Mutations in a minibinder for PET54

The target was the protein PET54 from Saccharomyces cerevisiae.

Target sequence: MKASSKAIKLVLDHLKSTGRVLGSVESGNSATISEKTASVNKQQQLQEKKPSVLQYRSYNPYLVKEDFLSILPENLYKKRGQFTNELDFQLMKVRDPKYFQFKDQYYLFFNDYNSLTEYIKLTKHSRINKIRVKMTPLAQPLPTLLTKLQRYSKNLYNAFRSSEQYFEGLNEKVDVSGEFTTNQLRSILDSVEEIENKSVLVWNIPTKLRSHDILNYFWFYNIRSSFKIYWDDEMKRNLRFISFENSHDAYRFKRNYHGLLAKELLTLSEKGDAADYSLEMDDSKILIEHLSE

Starting binder sequence: SDEVRELLEAARFLLFYAMWLIRYAEELADQGDYEEAIRLFNKALEILEKALDLLDQARKKAEELGDPSLAEKIRDEMKMARERLELAEERIQRAEQKLKEK

Computed backbone of the complex, before any changes:
């Protein structure tokens, strides 16, 4: 369980390296880096508990990094591609740690707090899709944030491996020990991105299709694991996690089956036996979210 | 406590599913399939109304148990759910208008 602190340290080193392109950013940020590596003064001690993360609330789950870059002043965005690297951030779509559902918010992870503050100033009057941007620094202390992200990362990793590991791991305590650094943040984010690229969430796969049936019917997709995260007998709905050996198969699975009537999938998978379709399966459609989208 | 947790979990699943229906309905409306989009928006409305009922039950139980911070969090979720309901209603009206223009 100590791999997370090592991974986060690598994230911090990567962010510092990216900032080295201009050099001046590194010298301006050395105190913040020292704070996260256990060096403290009064200003840095006050910031030591706060991560350099902006929160943006939106119901739109399709925002990408370009949406957040394009609202910078045009002369800064286009003429200073390396300046966007100094204001560079890692974007994360925030998801529920148990069911991986989008929580109507994004996190922007910056190299340091000065970069975060500059981004707020530059985007103060900007709009995304005609909605005035309100970027809010995350109030959570860094240890609290790391614990939440590690919980999400562990649950996702366990789901990627097997249903047994996912369900056994849901209530395990997450221990984030060692230095609380942005390298730890980056390592968690990189691990999450790797798995999310290969994973989908699916509503309404017919309950008659067990994991074995899904693997047999979808054998062309190199599925790694498939299981129901949630089933509600009253609602007659299920949410299934499906992971793939590669991201291309996750993408094409969504492309091919998103919006298909659930009864049509049952027909296709059962080799056309119509008698098995005595279904109160209404007009439910298979709805698919690729986690990296 | 267990009763509140069960109500919240059920409501959150309904909220998640309703948002998936809304997103898919918006995709269909963008493609010009307004009749199917309207059907799915209306289904999302029904689910959102059920989720709001469950959240209200959870809020009342949290107040009876003397947990005002939990009750406040539930009120925030109810506000967000109402905003989603209003969004769906607006999308229905827009899609109905476009269907008539077709």
């Amino acid at each position: 369980m100590k791999a997370s602190s090592k991974a986060i340290k690598l994230v911090l080193d990567h962010l510092k390296s990216t900032g080295r392109v201009l050099g001046s950013v590194e010298s301006g940020n050395s105190a913040t880096i020292s704070e996260k590596t256990a060096s403290v003064n009064k200003q840095q001690q006050l910031q030591e508990k706060k991560p350099s993360v902006l929160q943006y609330r939106s119901y739109n789950p399709y925002l990408v990094k370009e949406d957040f870059l394009s609202i910078l002043p045009e002369n800064l965005y286009k003429k200073r591609g390396q300046f966007t690297n100094e204001l560079d951030f890692q974007l994360m779509k925030v998801r529920d740690p148990k069911y991986f559902q989008f929580k109507d918010q994004y996190y922007l992870f910056f190299n340091d707090y000065n970069s975060l503050t500059e981004y707020i100033k530059l985007t103060k009057h900007s709009r995304i899709n005609k909605i005035r941007v309100k970027m809010t620094p995350l109030a959570q202390p860094l240890p609290t944030l790391l614990t939440k992200l590690q919980r999400y990362s562990k649950n996702l990793y366990n789901a990627f491996r097997s249903s047994e590991q996912y369900f056994e791991g849901l209530n395990e305590k997450v221990d984030v020990s060692g230095e609380f650094t942005t390298n730890q943040l980056r390592s968690i984010l990189d691990s999450v991105e790797e798995i999310e690229n290969k994973s989908v969430l699916v509503w309404n796969i017919p309950t008659k299709l067990r994991s074995h049936d899904i693997l047999n019917y979808f054998w062309f997709y190199n599925i790694r694991s498939s299981f129901k995260i949630y089933w509600d007998d009253e609602m007659k709905r299920n949410l299934r996690f499906i992971s793939f050996e590669n991201s291309h198969d996750a993408y094409r699975f969504k492309r091919n089956y998103h919006g298909l009537l659930a009864k049509e999938l049952l027909t296709l998978s059962e080799k056309g036996d119509a008698a098995d379709y005595s279904l109160e399966m209404d007009d439910s459609k298979i709805l698919i979210e690729h986690l990296s989208e | 406590s267990d009763e509140v947790r069960e109500l919240l979990e059920a409501a959150r699943f309904l909220l998640f599913y309703a948002m998936w229906l809304i997103r898919y309905a918006e995709e269909l409306a963008d493609q010009g399939d307004y009749e199917e989009a309207i059907r799915l928006f209306n289904k999302a409305l029904e689910i959102l109304e059920k989720a709001l009922d469950l959240l209200d039950q959870a809020r009342k139980k949290a107040e009876e148990l003397g947990d005002p911070s939990l009750a406040e969090k539930i009120r925030d979720e109810m506000k967000m759910a109402r905003e989603r309901l209003e969004l769906a209603e607006e999308r229905i009206q827009r899609a109905e208008q476009k269907l008539k223009e077709k």

All the structures and binding effects described here came from computation, and none was measured.

Candidate 1. We begin with Ala10Gln, in the binder's first helix, where alanine had no lasting contact with the target. The mutation was predicted to render the binder neither more nor less potent, so the starting design remained the incumbent, the best so far. Glutamine hydrogen-bonded to the target's Asp232 and Glu234, but reaching these acids with a neutral side chain apparently brought little net gain.

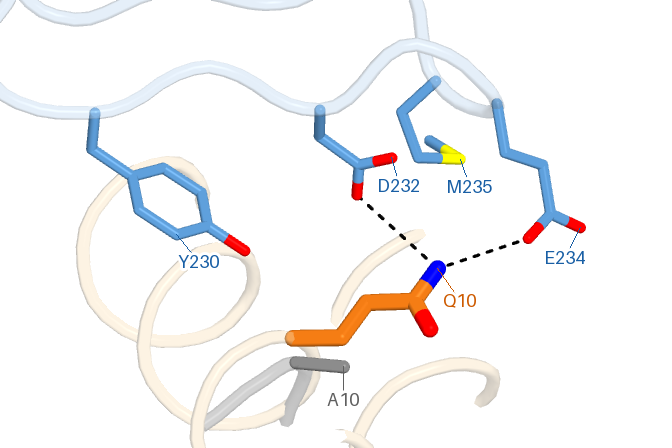
Ala10Gln is shown near target Asp232 and Glu234, with the old side chain gray, the new one orange and target residues blue. Dashes in these pictures mark polar contacts in a single prediction; the text follows the consensus of the predictions, so the two can differ.

Candidate 2. Ala10Thr replaced the same unengaged alanine. If this mutation was made, binding was expected to be poorer, and it was dropped. The binder could not be placed reliably on the target, so contacts offered no explanation. Threonine branches close to the backbone and may have suited the helix less well.

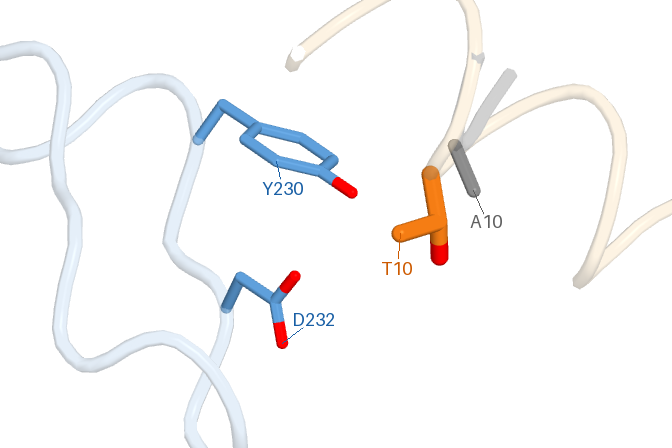
Ala10Thr is shown with target Tyr230 and Asp232.

Candidate 3. Glu9Phe changed the neighboring binder residue, which had formed a salt bridge with target Lys98 and a hydrogen bond with target Tyr99. Through this mutation, predicted affinity fell steeply, and the incumbent stayed. No trustworthy arrangement of the complex emerged. One possibility was that a bulky, nonpolar ring fitted badly where a flexible, polar side chain had met the target loop.

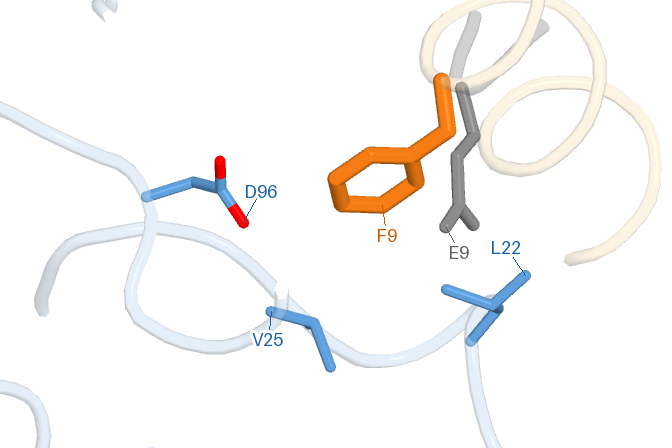
Glu9Phe is shown with target Leu22, Val25 and Asp96, the old binder overlaid on the new pose.

Candidate 4. Ala10Arg put a long, positive side chain in place of the alanine that had no steady partner. According to the model, it likely enhanced binding, and this design became the incumbent. Arginine lay against target Asp232 and Glu234 and formed salt bridges with both, while binder Phe13 gained contacts with target Arg237 and Asn238. Since glutamine had reached the same acids without benefit, complementary charge probably made the difference.

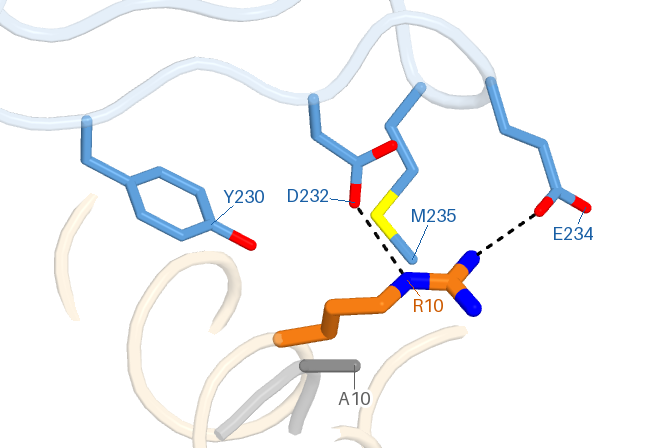
Ala10Arg is shown with target Tyr230, Asp232, Glu234 and Met235.

Candidate 5. Arg39Asn+Lys50Met altered the binder's second helix, where Arg39 had paired with target Asp283 and Lys50 had rested against target Met235. These mutations within the binding region had a roughly neutral influence on predicted binding and were not kept. The binder adopted a different pose, with Asn39 unengaged and Met50 touching target Ser4, Ala7 and Ile8. That shift made it hard to judge what either original contact was worth.

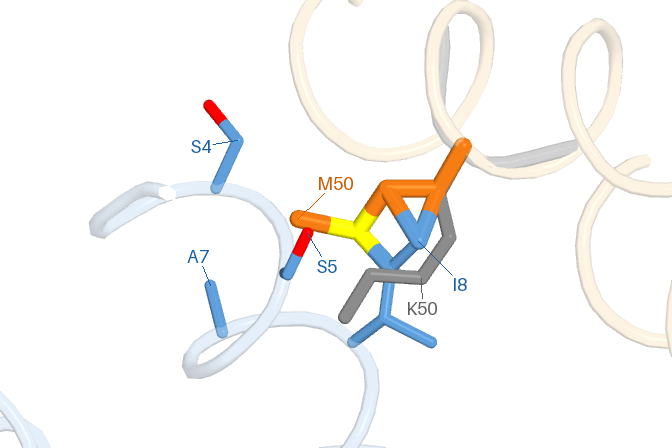
Lys50Met is shown with target Ser4, Ala7 and Ile8, the old binder overlaid on the new pose.

Candidate 6. Arg10Tyr+Met80Val replaced both the arginine bridging target Asp232 and Glu234 and a third-helix methionine with no persistent target contact. Together they rendered the binder less potent in the prediction, and the incumbent stood. In a changed pose, Tyr10 met target Leu10, Val11 and His14, hydrogen-bonding to the histidine, while Val80 found no partner. This candidate alone could not show which mutation was responsible.

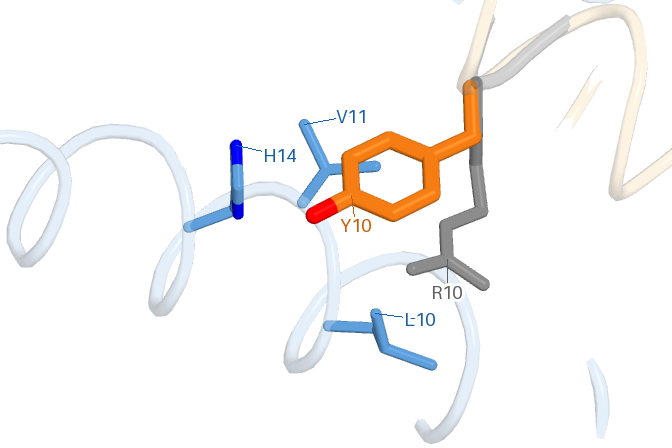
Arg10Tyr is shown with target Leu10, Val11 and His14, the old binder overlaid on the new pose.

Candidate 7. Arg23Glu reversed a charge in the first helix, where arginine had leaned on target Pro61 and formed a salt bridge with target Asp104. If this mutation was made, binding was expected to be far poorer, so Arg23 stayed. The model gave no dependable placement for the binder. Plausibly, glutamate turned an attraction to Asp104 into a repulsion.

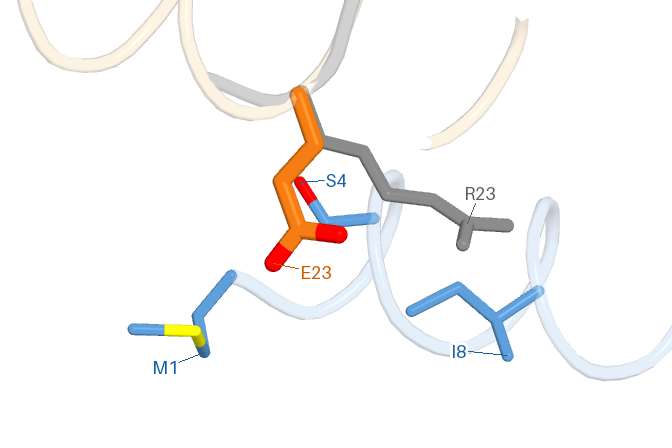
Arg23Glu is shown with target Met1, Ser4 and Ile8, the old binder overlaid on the new pose.

Candidate 8. Arg10Tyr came alone this time, again removing the partner of target Asp232 and Glu234. With the binder modified this way, its computed affinity held about steady, and the incumbent was retained. The pose changed again, with tyrosine against target Leu10, Val11 and His14 and hydrogen-bonded to the last. This alternative interface may have offset the lost salt bridges. The comparison also pointed to Met80Val as the liability in candidate 6, at least alongside Tyr10, though no target contact explained why.

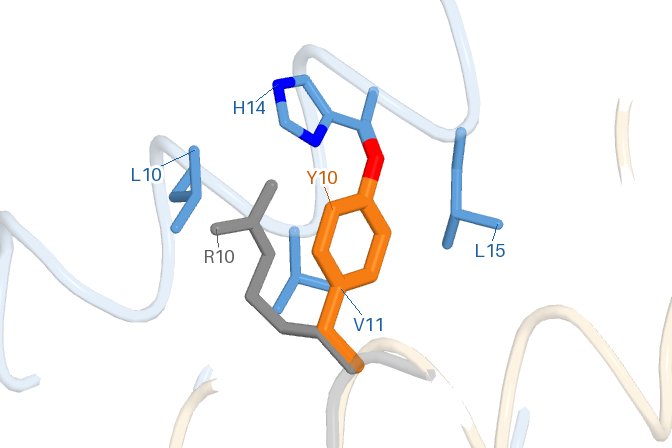
Arg10Tyr is shown with target Leu10, Val11, His14 and Leu15, the old binder overlaid on the new pose.

Candidate 9. Glu9Gln neutralized a binder residue that had paired with target Lys98, hydrogen-bonded to target Tyr99, and touched both that tyrosine and target Tyr230. From what the model said, it likely had little effect on binding, and it was not carried forward. Glutamine stayed against both tyrosines but lost the salt bridge and hydrogen bond, and nearby contacts rearranged. The charge therefore seemed dispensable when the side chain remained polar and similar in size.

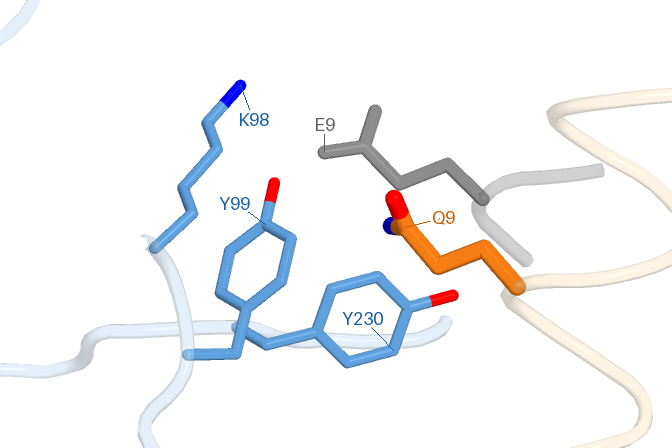
Glu9Gln is shown with target Lys98, Tyr99 and Tyr230.

Candidate 10. Lys43Glu+Met80Glu introduced two acids. The binder's Lys43, in the second helix, had sat near the likewise positive Arg237 of the target, while Met80 had no regular target contact. The pair favored binding in the model, and this design became the incumbent. Glu43 formed a salt bridge with Arg237, and Glu80 remained unengaged. Elsewhere, binder Trp20 gained contact with target Tyr62, and binder Arg39 lost its salt bridge to target Asp283. Relief of repulsion at position 43 was a plausible reason for the gain, but neither mutation was tested alone.

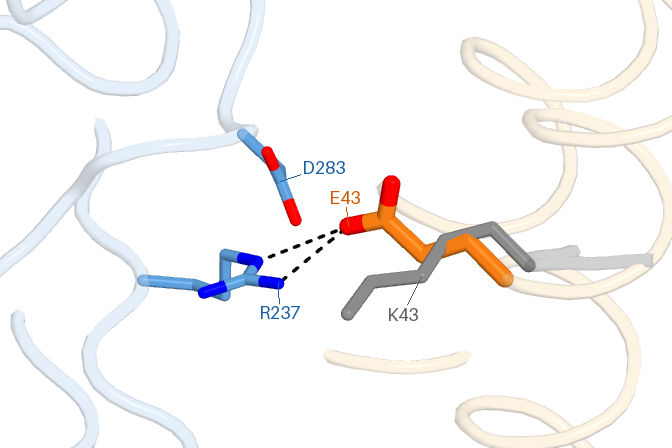
Lys43Glu is shown with target Arg237 and Asp283.

Candidate 11. Phe16Ser removed a first-helix ring that had lain against target Gln101 and Trp203. The mutation was predicted to render the binder more potent, and it joined the incumbent. Serine still touched Gln101 and now hydrogen-bonded to it, while binder Trp20 gave up its own hydrogen bond to that residue. A small hydroxyl-bearing side chain apparently suited the glutamine's polar amide better than a large ring did.

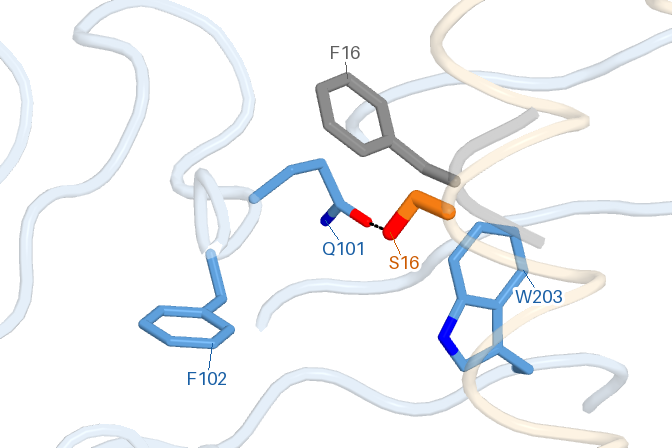
Phe16Ser is shown with target Gln101, Phe102 and Trp203.

Candidate 12. Glu43Asp shortened the binder acid that had paired with target Arg237. If this mutation was made, binding was expected to be comparable, so glutamate stayed. Aspartate made no sustained contact with the target, and binder Trp20 picked up contact with target Trp203. Losing the salt bridge at so little cost suggested that avoiding a positive charge here mattered more than forming an ion pair.

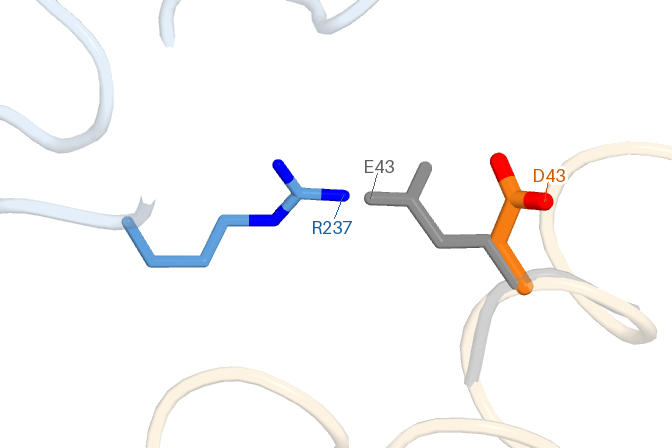
Glu43Asp is shown with target Arg237.

Candidate 13. Phe13Tyr added a hydroxyl to a first-helix ring nestled among target Trp203, Tyr230, Asp232, Arg237, Asn238 and Leu239. Through this mutation, modelled affinity fell, and the incumbent was unchanged. Tyrosine hydrogen-bonded to the backbone of Leu239 but kept only Tyr230 and Leu239 as packing partners, and binder Ser16 lost its hydrogen bond to target Gln101. Accommodating the hydroxyl probably drew the ring out of its snug fit.

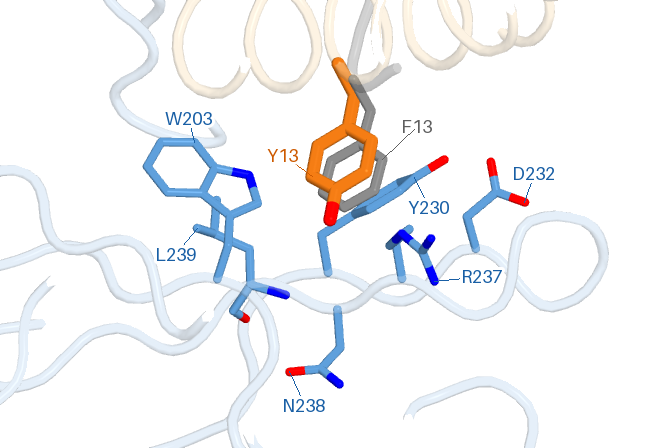
Phe13Tyr is shown with target Trp203, Tyr230, Asp232, Arg237, Asn238 and Leu239.

Candidate 14. Phe13Tyr+Tyr17Leu changed that same nestled ring and the binder tyrosine one turn along, which had touched target Trp203, Asn204 and Arg237 and hydrogen-bonded to the latter two. By the model's account, the pair likely diminished binding, and it was set aside. Tyr13 now hydrogen-bonded to the backbone of target Tyr99, while Leu17 touched Trp203 and Arg237 without hydrogen bonds. Binder Arg23 also lost its salt bridge to target Asp104. The lost polar contacts may have contributed, but Phe13Tyr had been unfavorable alone, so the effect of Tyr17Leu remained unclear.

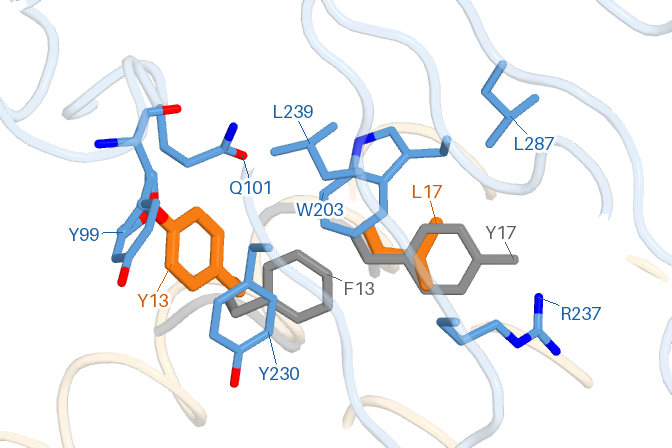
Phe13Tyr+Tyr17Leu is shown with target Tyr99, Gln101, Trp203, Tyr230, Arg237 and Leu239.

The best design overall was candidate 11, carrying Ala10Arg+Phe16Ser+Lys43Glu+Met80Glu. It was predicted to bind far better than the starting design, with a confidently modelled interface.

Final binder sequence: SDEVRELLERARFLLSYAMWLIRYAEELADQGDYEEAIRLFNEALEILEKALDLLDQARKKAEELGDPSLAEKIRDEMKEARERLELAEERIQRAEQKLKEK

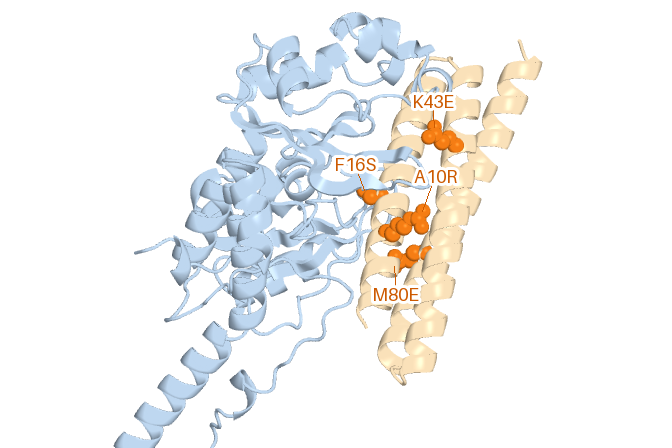
The whole final complex is shown with the target pale blue, the binder pale orange and the side chains that differ from the start as orange spheres.

What, then, did PET54 want from a binder? The predictions favored an interface carried mainly by the first helix. Binder Phe13 fitted against the target strands around Trp203 and Tyr230, with Tyr17 hydrogen-bonding nearby and a small, polar Ser16 facing target Gln101. Binder Trp20 and Tyr24 extended this surface toward target Glu289 and Leu287, though neither was varied.

Around these residues, the predictions favored arginine at binder position 10 for target Asp232 and Glu234, and at position 23 for target Asp104. Either glutamate or glutamine served at position 9, and either acid served at position 43, near target Arg237. They argued most strongly against phenylalanine at binder position 9 and glutamate at 23, also against threonine at 10 and tyrosine at 13, and more tentatively against lysine at 43 and valine at 80.